# Designing a minibinder against a DUF4387 domain-containing protein

The target is a DUF4387 domain-containing protein from Alphaproteobacteria.

Target sequence: MTARRLREIADIVRSKNAGPYRITFDILCRDRANYELIRDSGAITPATVARAYGLSESDISSFFAIDQANAIKVTIRRPRAQGASGEGDMYGCQQHVPLMSMLVPTP

Starting binder sequence: GPLTPEQQRKAEMALRLAMEAIAAVSEVLREVEEKTGDPDVYDEGQKAALDLLDVIENAIERAAEQ

Modelled complex:
Amino acid sequence: MTARRLREIADIVRSKNAGPYRITFDILCRDRANYELIRDSGAITPATVARAYGLSESDISSFFAIDQANAIKVTIRRPRAQGASGEGDMYGCQQHVPLMSMLVPTP
Amino acid sequence: GPLTPEQQRKAEMALRLAMEAIAAVSEVLREVEEKTGDPDVYDEGQKAALDLLDVIENAIERAAEQ
């Protein structure tokens, strides 16, 4: 049994602010097999992403698995407003780090 | 407040059309990358295509806040 981190399998993992209380993540793969591994392993779901960010599943505002694009797009609702405690030096560039570290079971 | 039923139908149609456009663009980008050998074509193009979905979702959320 082995597992690899998401950043080792996906070609691009990025994040963007989606207004003051939401963040959108994109997971892109060039290789269909890698996309299917991520999609089918259960590694990236509304439930697992919520857990990784300390959120409830209801805080996942959207989730798209776009097969033809080999992409997963997930948007989370953050309960903390801009400038809330614990967000003092957030530039947005590190918001996808917990996602990138999630383990994907590999055969 | 919540979107009206008509606004909801329009939002859902916009999202569906965006998903179809992303799929079509992805196919073209793969073909162009194969022909040119430039890996940045796919990567940068895909990021731009997915931005369309972001724009639509953000617009829907802002409308629902009012």

All structures and binding effects described here come from computation, and none has been measured.

## The target's charged strands

Step 1 makes the replacements I22Y and D54E in the starting binder, and predicted affinity is lower. I22, on helix 1, only grazes target I66 and A69. D54, on helix 2, forms salt bridges with target K16 and K73, close to the like charge of target D26. The variant has no reliable pose, so it is unclear whether the bulky ring or the longer acid is the obstacle.

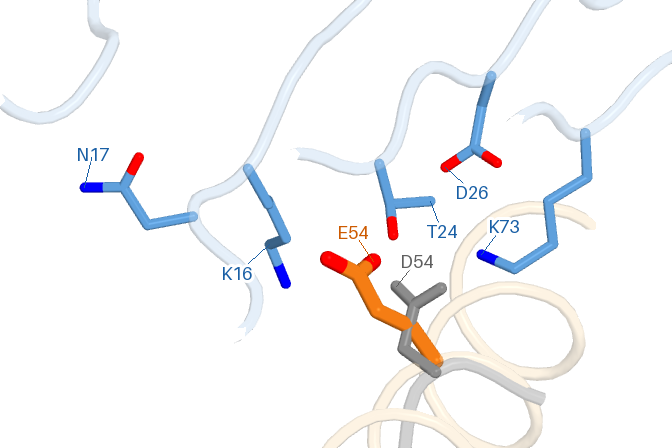
D54E with target K16, D26 and K73, showing the old side chain in gray, the new one in orange and target residues in blue. Only one of the repeated predictions is pictured each time, with dashes for its possible hydrogen bonds; the description keeps to bonds found in a majority of the models.

Step 2 pairs K47I with D54S and leaves predicted affinity about the same, so the starting design is kept. On helix 2, I47 still rests against target R14 but lacks K47's backbone hydrogen bond to it and the contact with target I12. S54 trades the salt bridges for a hydrogen bond to target K73. Removing an acid from beside target D26 may offset some of that loss.

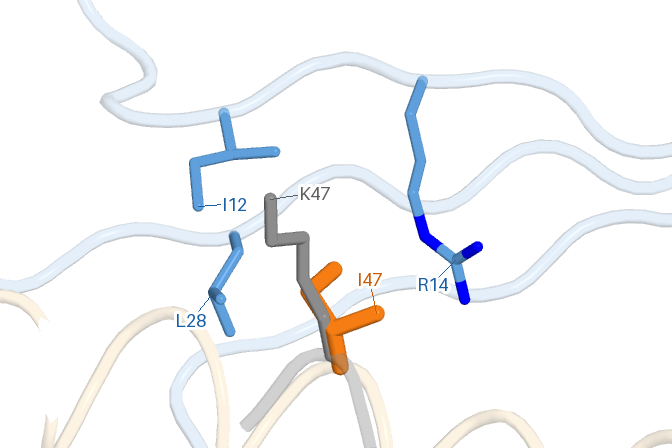
K47I beside target I12, R14 and L28.

With A23K and D51W, step 3 gives lower predicted affinity. Binder A23 lies against target Q68, and D51 forms salt bridges with target R14 and K16. The variant cannot be placed with confidence. Tryptophan cannot pair with those positive charges, a plausible cost, though the much longer side chain at 23 may also matter.

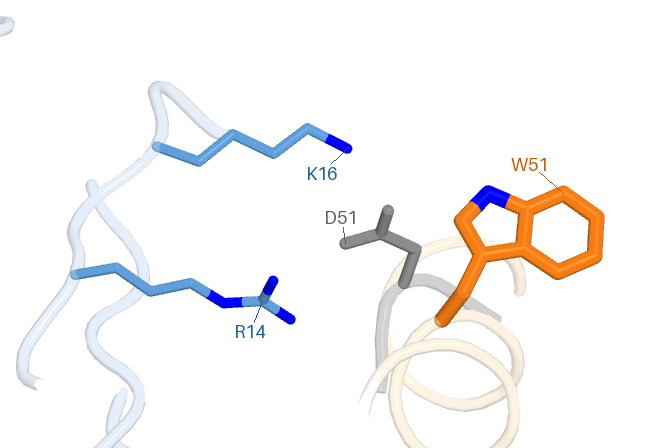
D51W beside target R14 and K16.

## The patch around target I12 and L28

Step 4 introduces P39Y and D43F on helix 2, and predicted affinity is higher. P39's backbone hydrogen bond to target R30 goes, and Y39 finds no lasting contact. D43 touched target I12 and formed a salt bridge with R30, whereas F43 spreads across target D11, I12, L28, C29 and R30. Covering this partly nonpolar patch with a ring probably outweighs the lost charge pair, though the replacements are not tested separately. Both enter the best design so far.

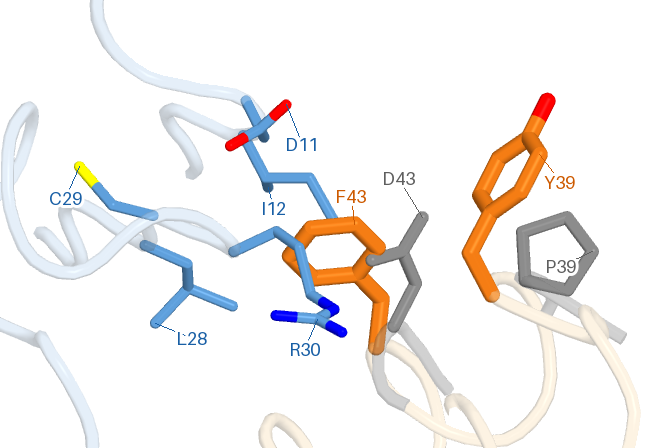
P39Y and D43F with target D11, I12, L28, C29 and R30.

Step 5 combines I22V with F43D, and predicted affinity is lower than for the best design so far. V22, like isoleucine, just brushes target I66 and A69. The restored D43 regains its salt bridge with target R30 but gives up the ring's broad coverage, and binder L53 and E57 lose touch with target F64. This supports a role for F43, although the valine could share the blame.

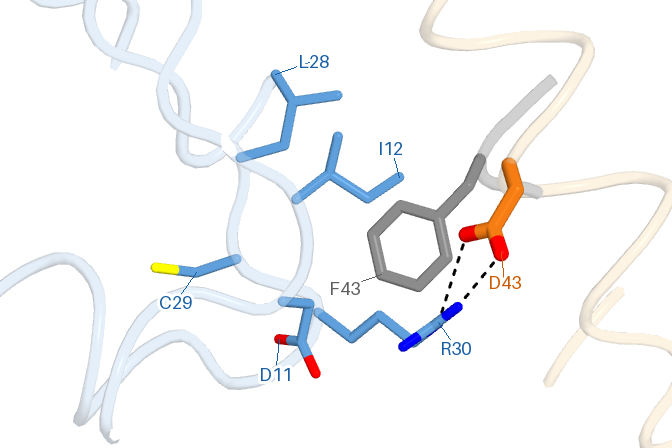
F43D with target D11, I12, L28, C29 and R30.

F43L and K47R follow in step 6, and predicted affinity is much lower. No dependable pose emerges. Leucine is nonpolar but may cover the patch less fully than a flat ring. Arginine keeps the charge at 47 while bringing a larger positive group near target R14, which could also be costly.

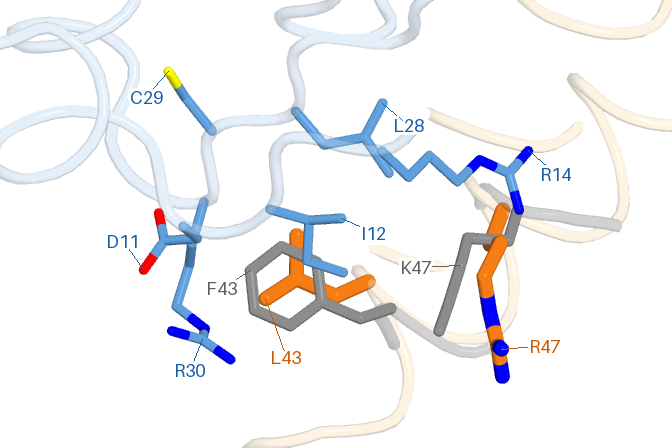
F43L and K47R with target I12, R14, L28 and R30.

## The surface around target F64 and I66

In step 7, A18K and L50M together give higher predicted affinity. On helix 1, A18 had no stable contact, while K18 reaches target F64, presumably using its hydrocarbon stem. On helix 2, M50 keeps leucine's contacts with target D26, L28, A71 and K73, and adds I66 and a backbone hydrogen bond to K73. Flexible methionine may follow this mixed surface more closely.

Binder L15 and I22 also gain contact with target F64, while M19 leaves target I66 and A23 leaves target Q68. Both replacements are carried forward, with their separate shares unknown.

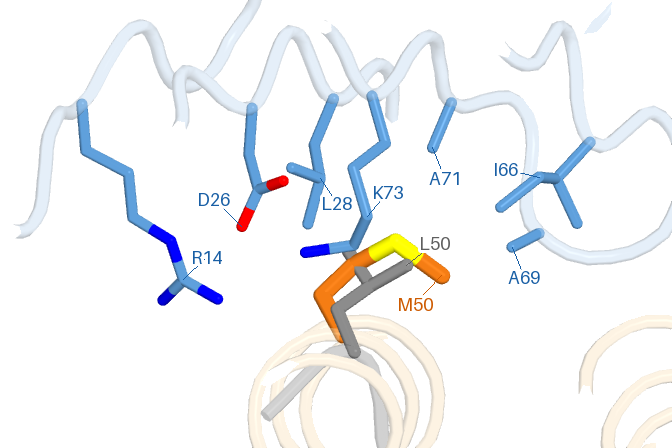
L50M among target D26, L28, I66, A71 and K73.

Step 8 tries Q8K and I22V on helix 1, and predicted affinity is far lower. Neither residue at position 8 holds a contact with the target. V22 meets target F64 and I66 just as isoleucine does, and binder M19 even gains contact with F64. Valine may fill the space less well, but the contacts do not explain so large a drop.

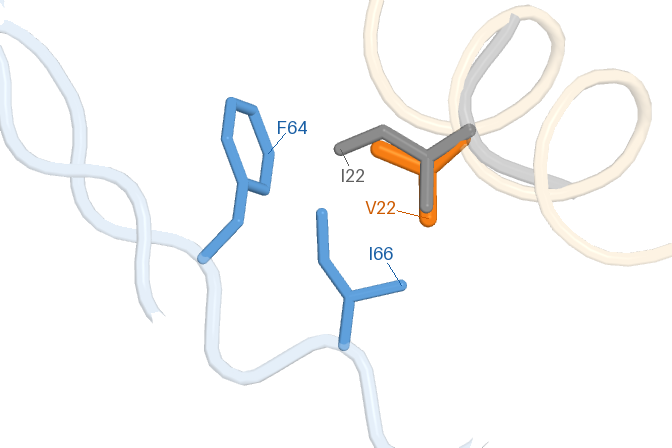
I22V beside target F64 and I66.

For A24K and E57F, in step 9, predicted affinity is again much lower. Binder A24 has no persistent target contact, while E57 on helix 2 hydrogen bonds to target S62. A phenylalanine side chain cannot make that bond. This is one possible cause, but the variant's pose is too uncertain to confirm it.

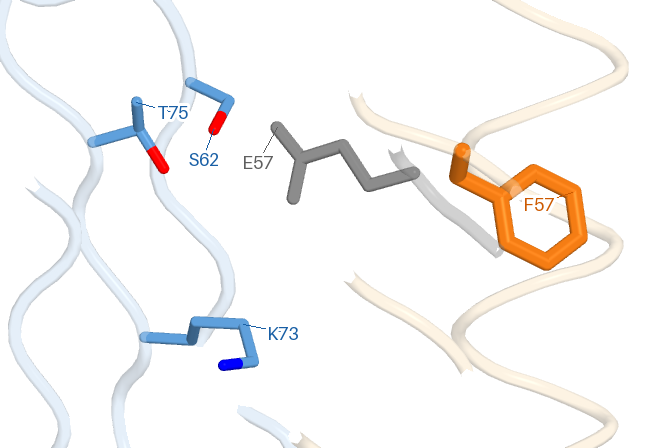
E57F near target S62, K73 and T75.

## Target Q68, A69 and the neighbouring strands

Step 10 brings in S26L and Y39E, with far lower predicted affinity. Binder S26 sits against target Q68, whereas L26 meets A69 instead, and binder K18 and I22 lose their contacts with target F64, I22 also leaving I66. E39, like tyrosine, scarcely reaches target R30. The larger residue at 26 may be displacing helix 1, although it is not tested alone.

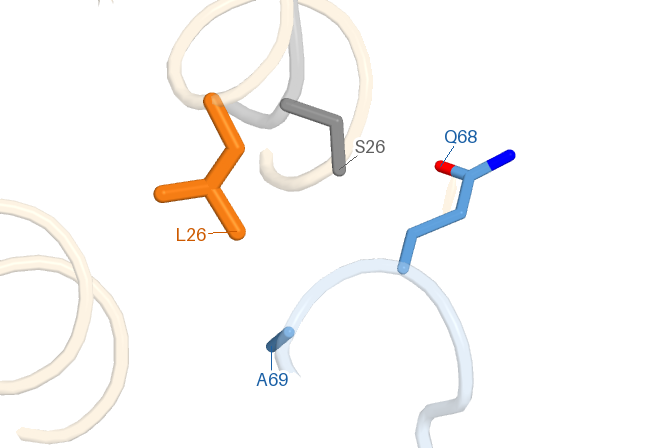
S26L with target Q68 and A69, the old binder laid onto the new pose.

L29E and F43N make up step 11, and predicted affinity is sharply lower. Binder L29, on helix 1, leans on target Q68 and A69, and F43 covers target I12, L28 and R30. No trustworthy pose is found for the variant. Both replacements put polar groups where nonpolar side chains meet the target, which probably makes these surfaces costlier to bury.

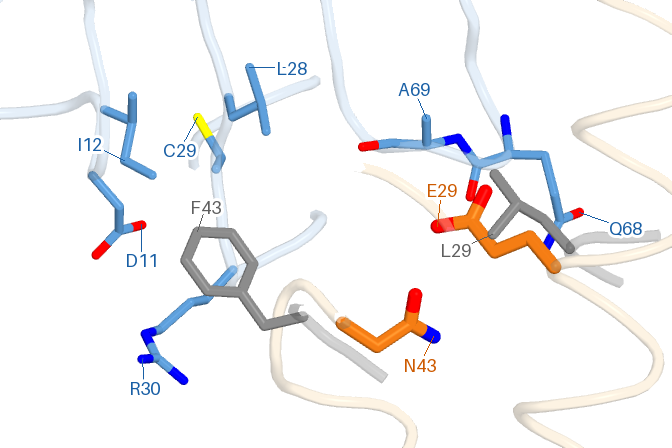
L29E and F43N with target I12, L28, R30, Q68 and A69, the variant laid onto the earlier design's pose.

Step 12 tests I22S with K47Q, and predicted affinity is much lower. Serine is too small and polar to copy I22's packing against target F64 and I66. Glutamine shortens the side chain at 47, where lysine now lies along target I12 and L28. With the binding pose unresolved, the loss at 22 is a reasonable suspect but cannot be singled out.

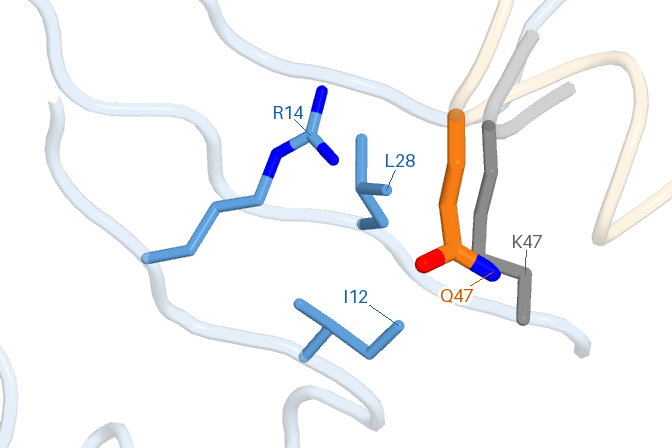
K47Q beside target I12, R14 and L28.

## Polar contacts along the binder's helices

Step 13 replaces two glutamates on helix 2, through E57Q and E61A, and predicted affinity is far lower. E57 hydrogen bonds to target S62, and E61 rests against target R22. The model gives no clear pose for the variant. Glutamine can still hydrogen bond, so the cause may be the lost negative charge or alanine's short reach.

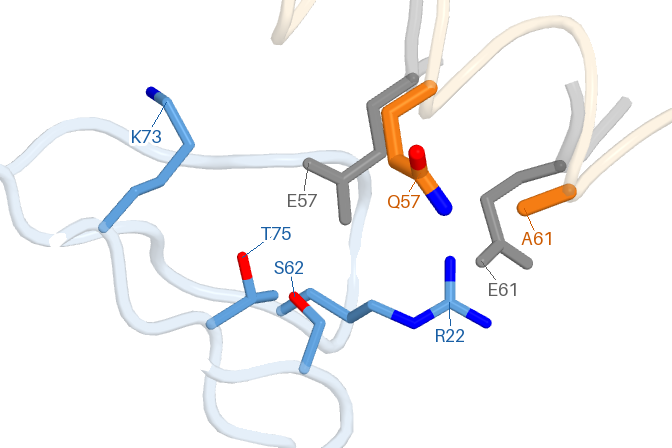
E57Q and E61A with target R22, S62 and K73.

When step 14 makes K18Q and E33V on helix 1, predicted affinity is markedly lower. Q18 still touches target F64, but V33 cannot keep E33's hydrogen bond to target Q68. Binder Y42 also loses a hydrogen bond to Q68, and K47 leaves target L28. A new bond from binder N58 to target R22 apparently does not compensate, suggesting that the polar contacts around Q68 matter.

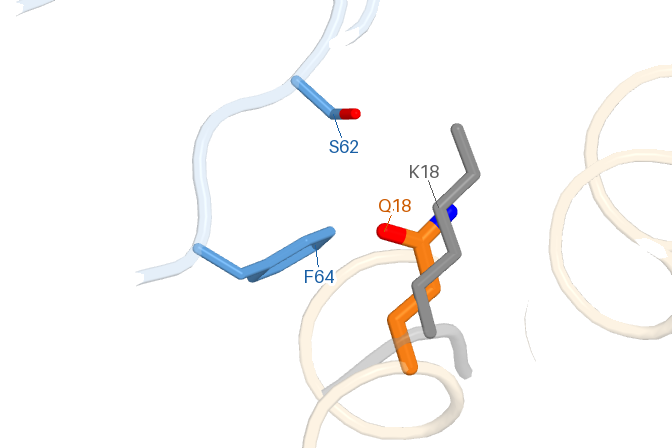
K18Q near target S62 and F64.

Under M50Q and D54K, in step 15, predicted affinity is much lower. Glutamine puts an amide where M50 meets the nonpolar target residues L28, I66 and A71. Lysine reverses the charge that paired with target K16 and K73. The variant's placement is uncertain, but repulsion would fit the earlier tolerance of neutral serine at 54, and either replacement could contribute.

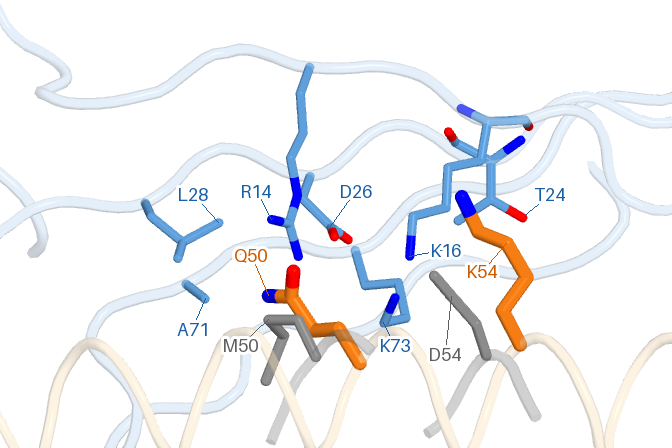
M50Q and D54K with target K16, D26, L28, A71 and K73, the variant laid onto the earlier design's pose.

## Binder Q46 and the face of helix 1

Step 16 applies S26Y and Q46M, and predicted affinity is far lower. On helix 2, Q46 hydrogen bonds to the backbone of target C29 and A69, which methionine's side chain is poorly equipped to do. Tyrosine adds bulk where binder S26 meets target Q68. No convincing pose results, though crowding at 26 would agree with the leucine variant.

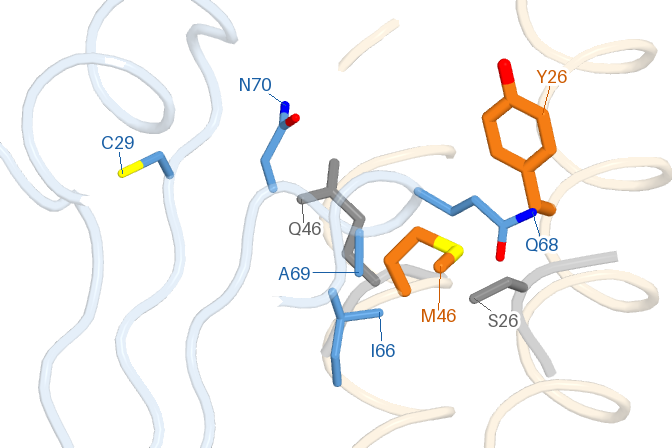
S26Y and Q46M with target C29, Q68 and A69.

Step 17 makes L15M and M19K on helix 1, and predicted affinity is higher. M15 lies against target F64 as leucine did, and K19, like the methionine before it, only skims that ring. The contacts leave the gain unexplained, though lysine may suit a position with so little target contact. Both replacements join the best design so far.

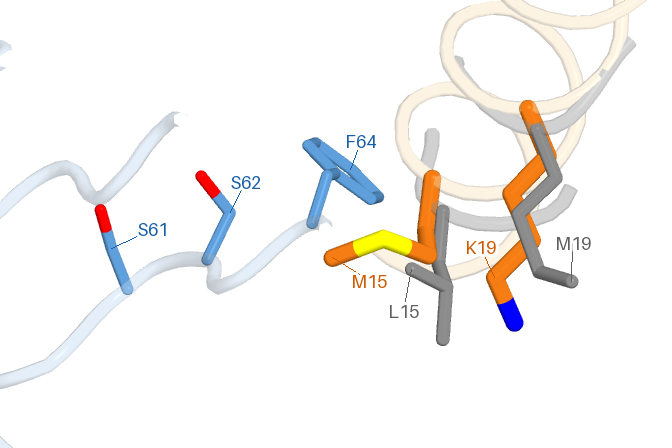
L15M and M19K near target S61, S62 and F64.

With I22V and Q46R in step 18, predicted affinity is lower. V22 retains contact with target F64 and I66. R46 still touches target A69 but loses glutamine's hydrogen bonds to the backbone of C29 and A69. Binder D40 also loses its salt bridge with target R30, Y42 its bond to the target Q68 backbone, and M15 its contact with target F64. Arginine may disturb this polar network, though valine is again part of the change.

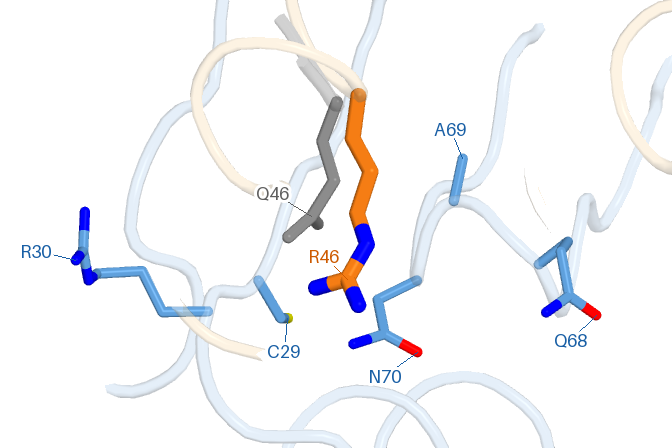
Q46R with target C29, R30, Q68 and A69.

## The whole interface

The best design overall comes from step 17 and carries L15M, A18K, M19K, P39Y, D43F and L50M. Its predicted affinity is far higher than the starting design's, and its interface is modelled with confidence.

Final binder sequence: GPLTPEQQRKAEMAMRLKKEAIAAVSEVLREVEEKTGDYDVYFEGQKAAMDLLDVIENAIERAAEQ

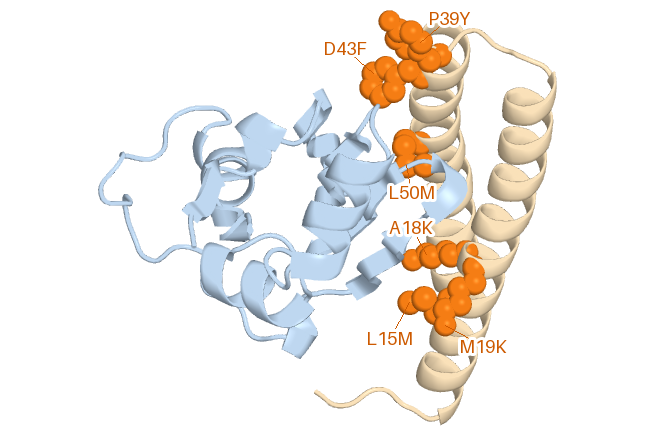
The final complex, with the target in pale blue, the binder in pale orange and side chains that differ from the start as orange spheres.

Because replacements come in pairs, the preferences at single positions are inferences. The predictions favor a nonpolar centre on helix 2, with an aromatic ring at binder 43 over target I12, L28 and R30, and methionine at 50 against target L28, I66 and A71. On helix 1, they favor M15, K18 and I22 around target F64, with a small residue at 26 and leucine at 29 beside target Q68.

Around this packing, the favored design keeps matched polar groups. Binder Q46 bonds to the target backbone at C29 and A69, while binder E33 and Y42 bond to target Q68. Binder D51 and D54 face target R14, K16 and K73, although serine at 54 is tolerated alongside isoleucine at 47. Binder D40 pairs with target R30, and binder E61 meets target R22.

The predictions disfavor variants that shrink binder position 22, add bulk at 26, put polar residues at 29, 43 or 50, or place a positive charge at 54. Variants that give up Q46 or the acids at 33, 51, 57 and 61 also have lower predicted affinity.